Researcher: The target is a toxin from Hyphomonas, possibly just one domain of it: MNIDFSREAEADIAAINRNGIRLFGVQQAQKYATEMAEAFRFIAEYPLASPVRNELDRPVRVRLFGSHVILYEIREEVALILRIRHGHEDWSAD

The starting binder is a nanobody, numbered sequentially along its chain: EVQLVESGGGVVQPGGSLRLSCVASRITFGLFLMAWYRQTPGNQRDWLATILRSGDSIYADSVKGRFTVSRDNAKNTVYLQMNSLRPEDTALYYCRDLLSPYWGQGTLVTVSS

Backbone model:
Amino acid sequence: MNIDFSREAEADIAAINRNGIRLFGVQQAQKYATEMAEAFRFIAEYPLASPVRNELDRPVRVRLFGSHVILYEIREEVALILRIRHGHEDWSAD
Amino acid sequence: EVQLVESGGGVVQPGGSLRLSCVASRITFGLFLMAWYRQTPGNQRDWLATILRSGDSIYADSVKGRFTVSRDNAKNTVYLQMNSLRPEDTALYYCRDLLSPYWGQGTLVTVSS
């Protein structure tokens, strides 16, 4: 399945990279970015494997990765990555 | 599938500059997570820089301040501007879409006096 990113998801990736550099350095931040890309490839290959969260206003799928949560939905033949939030954040308001 | 073509390599003297290009074709997703690597014979590919579709970027310590990654989304192209080149920068340079398992052919940079 093809994969795409919302503008908000792109901003989330940028913030994760900046925070990772600040807290852990560039080598660790790049390692985390590579692992995150592997999670996106998994979603593209197995888009139905991740559970749907029914408590949200719309049916979005949730995949855990590291300390983050990837929110995505399926539109026809595209897995659209909506947000990437830290695991303790309240992302239900988005 | 994504096809990536690197170009702009050549022979340059120490202290010189080169600009590498990476043109992507057959792109369905855009170039969301693009990276530059380099490789010398017998060694693993070394990561140099990563750039997001937004232009936000990070660099390996070995090239920070000397190399700048940039992109032109209208042309599906990513660039690596290399300044203050050293003989240690002699390598085969690759761009990569991190969402793809494929590597291109690379472009050779030789820094010699």

Where does it sit?

Modeller: Mostly against the target's helices, from Glu10 to Ala44, and beside the strand running from Ile3 to Phe5. The binder's CDR1 meets that strand and Phe40, CDR2 reaches Glu10, Arg18 and Gln30, and CDR3 lies near Ala37 and Arg41. These structures are computed, not measured, as is every verdict on whether binding rises, falls or holds.

Researcher: The first step is Y59R, in the binder's CDR2. What happens?

Modeller: Predicted affinity decreases. Tyr59 only grazes the target's Val26, and with arginine the complex has no reliable pose. So marginal a contact does little to explain the loss. The starting design remains the incumbent, the best so far.

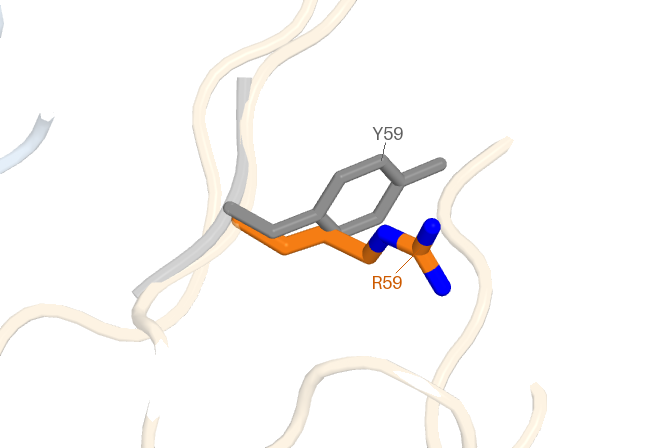
Y59R with the old side chain in gray and the new in orange; target residues, blue in these close-ups, are too distant to appear here. In every panel, a dashed line is a polar contact in that particular model; a bond that most other predictions lack is treated as absent in the text.

Researcher: What about L99V, in CDR3?

Modeller: It is predicted to stabilize the complex. Leu99 rests against the target's Phe5, Ala37 and Phe40. Valine gives up Phe5, keeps the others, and adds contact with Arg41, including a backbone hydrogen bond. The shorter hydrophobic side chain may let the loop settle closer to that helix. This variant becomes the incumbent.

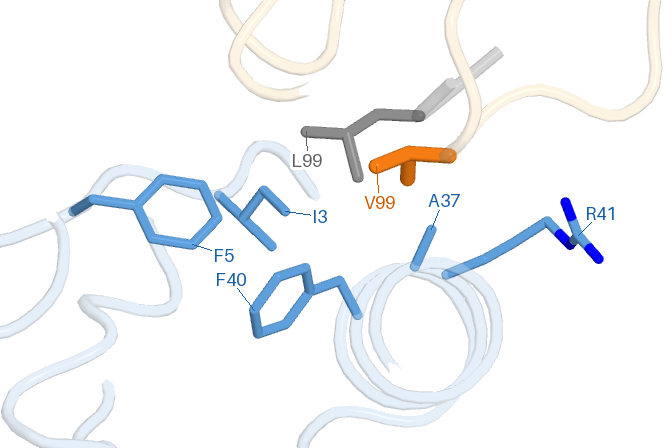
L99V with the target's Ile3, Phe5, Ala37, Phe40 and Arg41.

Researcher: And F32L, in CDR1?

Modeller: Predicted binding is greatly reduced. Phe32 lies against the target's Phe5 and Glu10, whereas the leucine variant cannot be placed with confidence. Leucine is hydrophobic too, so that property alone seems insufficient here. Phe32 stays.

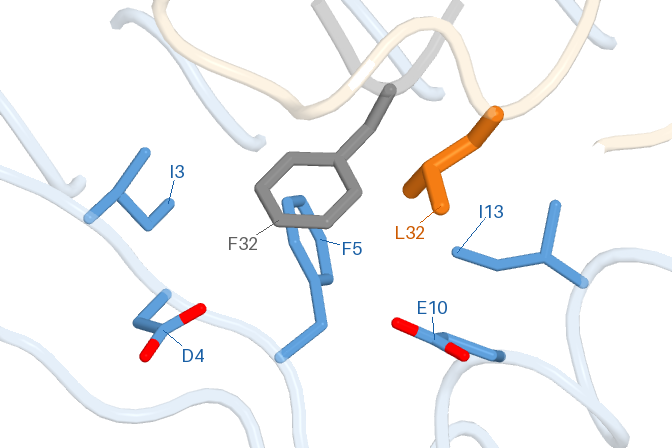
F32L near the target's Asp4, Phe5, Glu10 and Ile13.

Researcher: How does T50N fare, in CDR2?

Modeller: It is predicted to be strongly deleterious. Thr50 hydrogen-bonds to the target's Gln30, and the asparagine variant has no dependable pose. An amide can also form hydrogen bonds, but its different reach and geometry may not suit this partner. The incumbent stands.

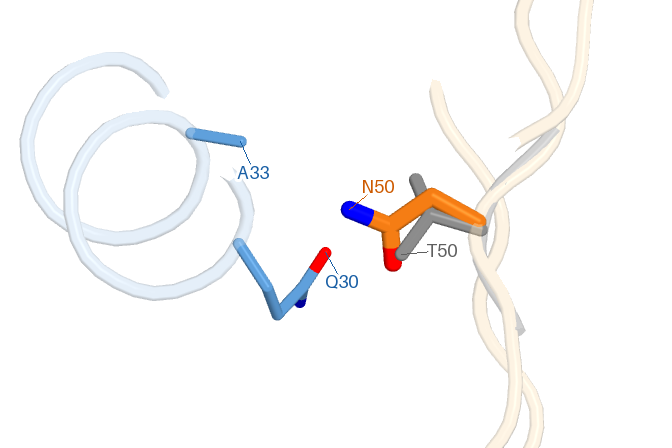
T50N, laid onto the earlier design's pose, with the target's Gln30 and Ala33.

Researcher: What does L98T do in CDR3?

Modeller: Predicted affinity decreases sharply. Leu98 just brushes the target's Gln30, Ala37 and Arg41, and threonine brushes only Ala37. CDR1 contacts shift as well. The binder's Phe29 loses Ile3, its Phe32 trades Glu10 for Phe40, and its Leu33 trades Phe40 for Ala33. Leucine may therefore matter more for positioning the loops than for touching the target. It is retained.

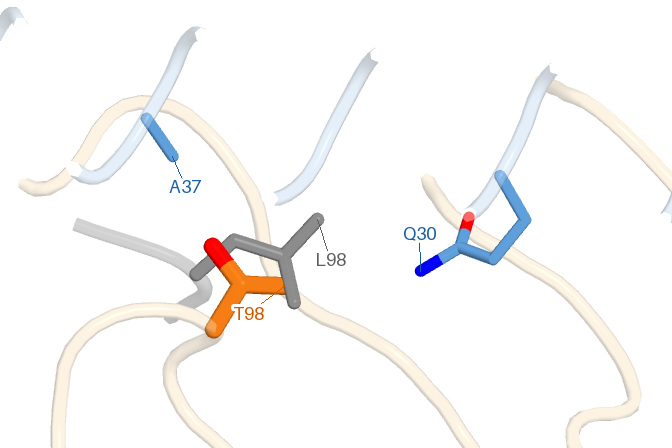
L98T beside the target's Gln30 and Ala37.

Researcher: And T28D, in CDR1?

Modeller: That replacement is predicted to destabilize the complex. Threonine and aspartate both make only faint contact with the target's Asn2 and Ile3, so the contacts don't account for the difference. The added negative charge finds no evident partner, and Thr28 stays.

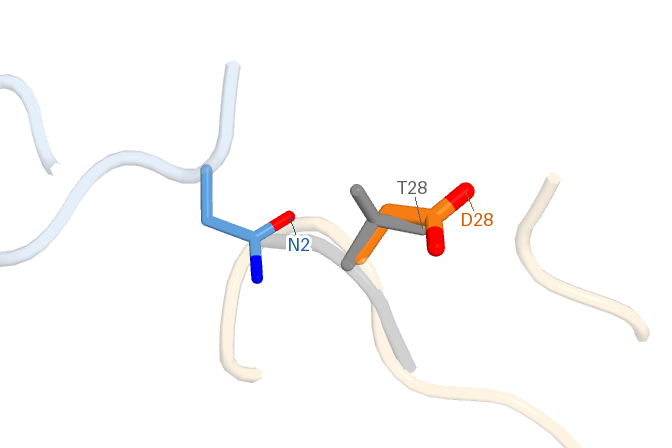
T28D next to the target's Asn2.

Researcher: What comes of I58M, in CDR2?

Modeller: Predicted binding is improved. Ile58 touches the target's Ile21 and Gln30, and methionine keeps both while reaching Val26 and Ala29. Its longer, flexible side chain probably follows this largely hydrophobic patch better. Elsewhere, the binder's Thr28 settles against Asn2, while its Val99 loses the backbone hydrogen bond to Arg41. The incumbent now carries L99V and I58M.

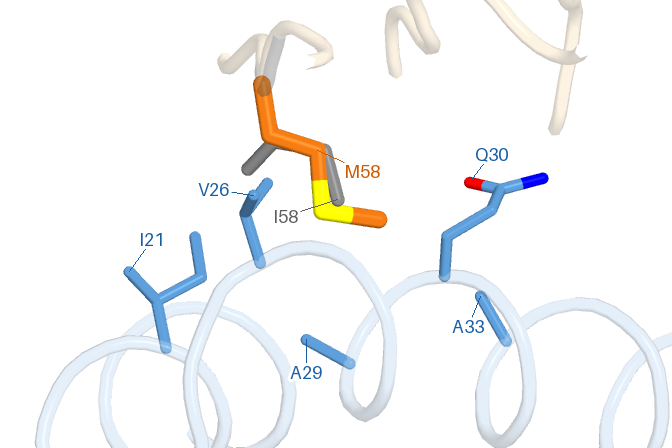
I58M among the target's Ile21, Val26, Ala29, Gln30 and Ala33.

Researcher: How about L52W, also in CDR2?

Modeller: It is predicted to destabilize the complex severely. Leu52 nestles against the target's Ile13 and Ala14, while tryptophan meets Asn17 instead. The binder's Phe29 also loses Ala44, and its Leu33 loses Ala37 and Phe40. The large ring seems to fit poorly where leucine sits, disturbing hydrophobic contacts well beyond its own. Leu52 is kept.

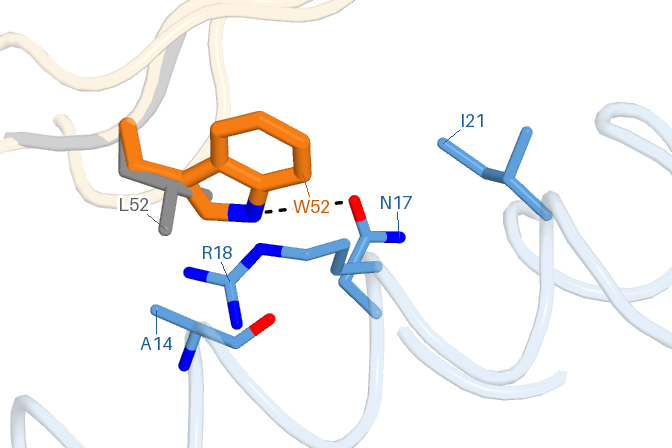
L52W, with the old binder laid onto the new pose, near the target's Ala14, Asn17, Arg18 and Ile21.

Researcher: What is the outcome of R53F, next door?

Modeller: Predicted affinity decreases steeply. In the incumbent, Arg53 forms salt bridges with the target's Asp4 and Glu10. Phenylalanine has no charge to offer these acidic residues, a likely reason for the loss, although the variant's pose is too uncertain to interpret. Arginine remains.

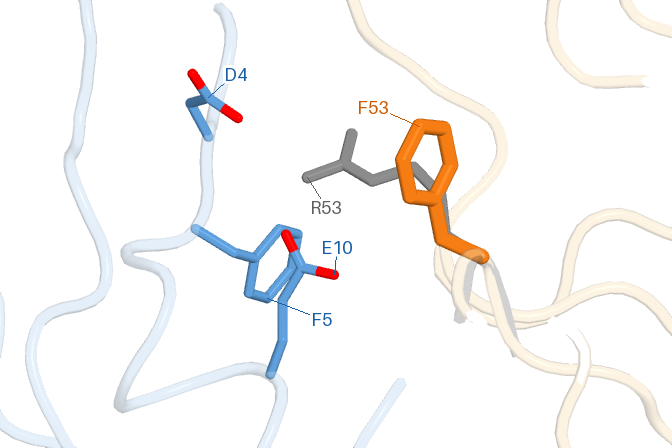
R53F, laid onto the earlier design's pose, with the target's Asp4, Phe5 and Glu10.

Researcher: Back in CDR3, what about L98I?

Modeller: It is predicted to be deleterious. Leu98 now skims the target's Gln30, Thr34 and Ala37, but the variant adopts a different pose, with isoleucine against Asn17. Isoleucine branches closer to the backbone, as threonine does, which might alter the loop's shape. With the whole binder repositioned, no single contact explains the result. The incumbent is unchanged.

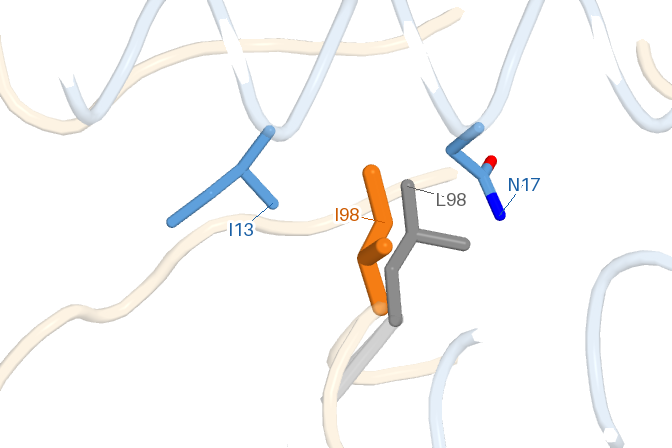
L98I, with the old binder laid onto the new pose, beside the target's Ile13 and Asn17.

Researcher: And R53Y, in CDR2?

Modeller: Predicted binding is heavily reduced. Arginine's salt bridges to the target's Asp4 and Glu10 give way to a glancing contact between tyrosine and Glu10. A hydroxyl on the ring evidently does not make up for the missing charge. Both aromatic replacements suggest that this acidic spot needs a positive partner, and Arg53 stays.

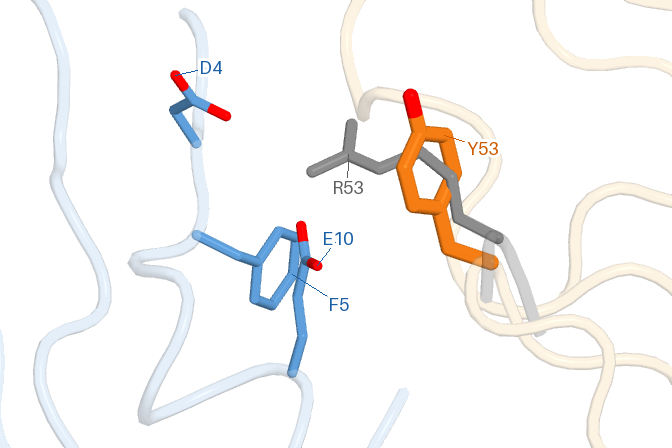
R53Y facing the target's Asp4, Phe5 and Glu10.

Researcher: What happens with T50H?

Modeller: It is predicted to destabilize the complex considerably. Threonine's hydrogen bond to the target's Gln30 disappears, and histidine hardly reaches Asn17 and Ala33. The binder's Thr28 loses Asn2, and its Leu33 loses Ala37 and Phe40. Histidine and asparagine are both polar but larger than threonine, so this CDR2 position probably needs a compact hydrogen-bonding group. Thr50 is retained.

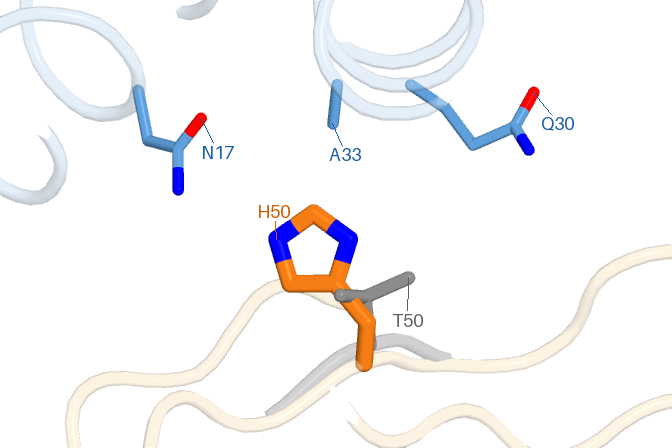
T50H with the target's Asn17, Gln30 and Ala33.

Researcher: How does L52T compare with the incumbent?

Modeller: Predicted affinity decreases by a wide margin. Leucine covers the target's Ile13 and Ala14, while the threonine variant yields no trustworthy pose. A smaller, more polar residue would presumably cover that hydrophobic surface less well. Together with tryptophan, it points to a need for a medium-sized nonpolar side chain. Leu52 stays.

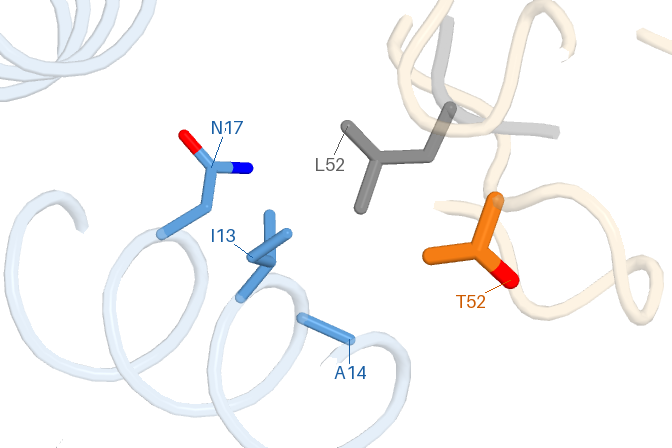
L52T near the target's Ile13, Ala14 and Asn17.

Researcher: And D56N, further along CDR2?

Modeller: This replacement is predicted to be highly deleterious. Asp56 forms a salt bridge with the target's Arg18, whereas asparagine merely grazes Ala14. The two side chains are nearly the same size and shape, so the lost negative charge is the likeliest cause. Aspartate is kept.

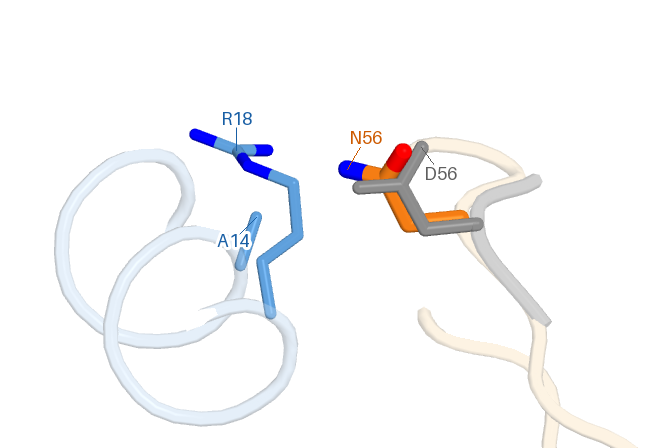
D56N with the target's Ala14 and Arg18.

Researcher: What does L98K bring to CDR3?

Modeller: Predicted binding is reduced. In place of leucine's light contacts with the target's Gln30, Thr34 and Ala37, lysine leans on Thr34 and hydrogen-bonds to it. However, the binder's framework Trp47 and its Thr50 both lose their hydrogen bonds to Gln30, which may outweigh the gain. As with the other replacements here, the effects extend beyond the residue itself. The incumbent keeps Leu98.

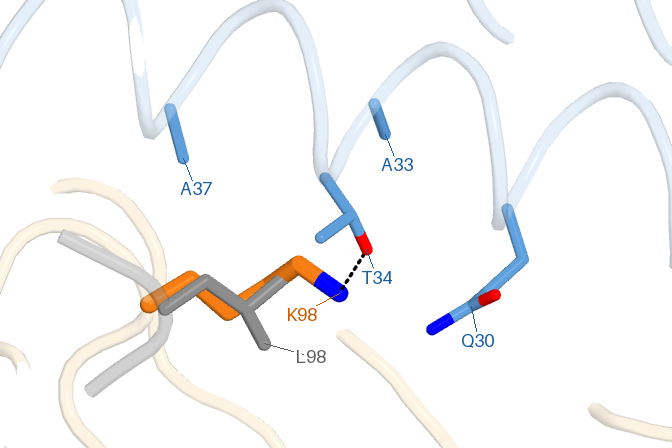
L98K beside the target's Gln30, Ala33, Thr34 and Ala37.

Researcher: What about F32I, in CDR1?

Modeller: It is predicted to be beneficial. Phe32 touches the target's Phe5, Glu10 and Ile13. Isoleucine keeps these and adds Phe40, which the binder's Leu33 gives up. The binder's Thr28 gains a backbone-to-backbone hydrogen bond with Ile3, and its Arg53 now lies against Phe5 and hydrogen-bonds to that residue's backbone. Isoleucine's shape may let the binder sit closer to the target's strand. Smaller size alone cannot explain it, since leucine fared much worse than phenylalanine, albeit before I58M was present. F32I is carried forward.

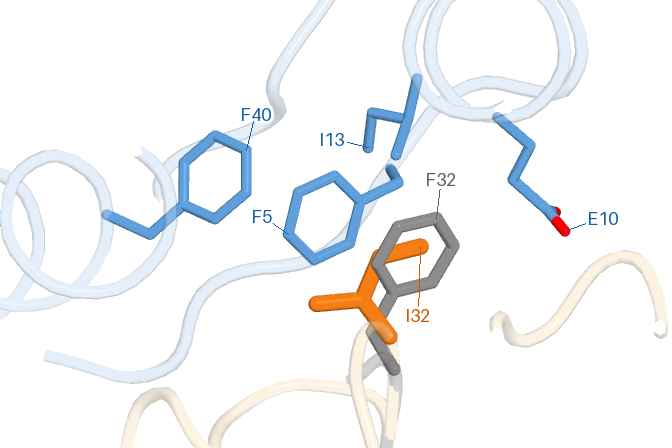
F32I among the target's Phe5, Glu10, Ile13 and Phe40.

Researcher: Which design is best overall?

Modeller: The one combining L99V, I58M and F32I. Its predicted binding is greatly improved over the start, and its interface is modelled with confidence. Its sequence is: EVQLVESGGGVVQPGGSLRLSCVASRITFGLILMAWYRQTPGNQRDWLATILRSGDSMYADSVKGRFTVSRDNAKNTVYLQMNSLRPEDTALYYCRDLVSPYWGQGTLVTVSS

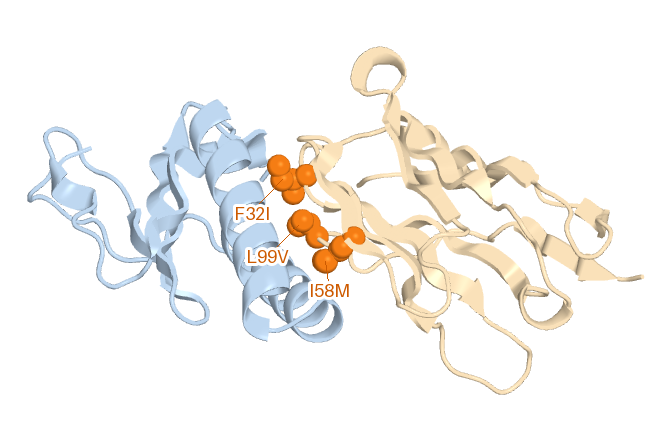
The whole final complex, with the target in pale blue, the binder in pale orange, and the side chains that differ from the start as orange spheres.

Researcher: So what does this target want from a binder?

Modeller: The predictions favor well-fitted hydrophobic side chains alongside specific polar pairings. On the hydrophobic side, that means isoleucine at binder position 32 against the target's Phe5, Ile13 and Phe40, leucine at 52 over Ile13 and Ala14, flexible methionine at 58 across Ile21, Val26 and Ala29, and compact valine at 99 by Ala37, Phe40 and Arg41. The binder's Phe29 and Leu33 extend this surface, though neither was varied.

On the polar side, they favor positive Arg53 in the binder facing the target's Asp4 and Glu10, negative Asp56 facing Arg18, and small Thr50 joining Trp47 in hydrogen bonding to Gln30.

They argue against removing either charge, enlarging position 50, or putting a bulky ring or a small polar residue at 52. They also favor keeping the binder's Thr28, Tyr59 and Leu98 over the replacements tried, so a light contact is no sign that a position is free to change. Nor should similar side chains be treated as interchangeable, since the predictions prefer isoleucine at 32 but leucine at 98.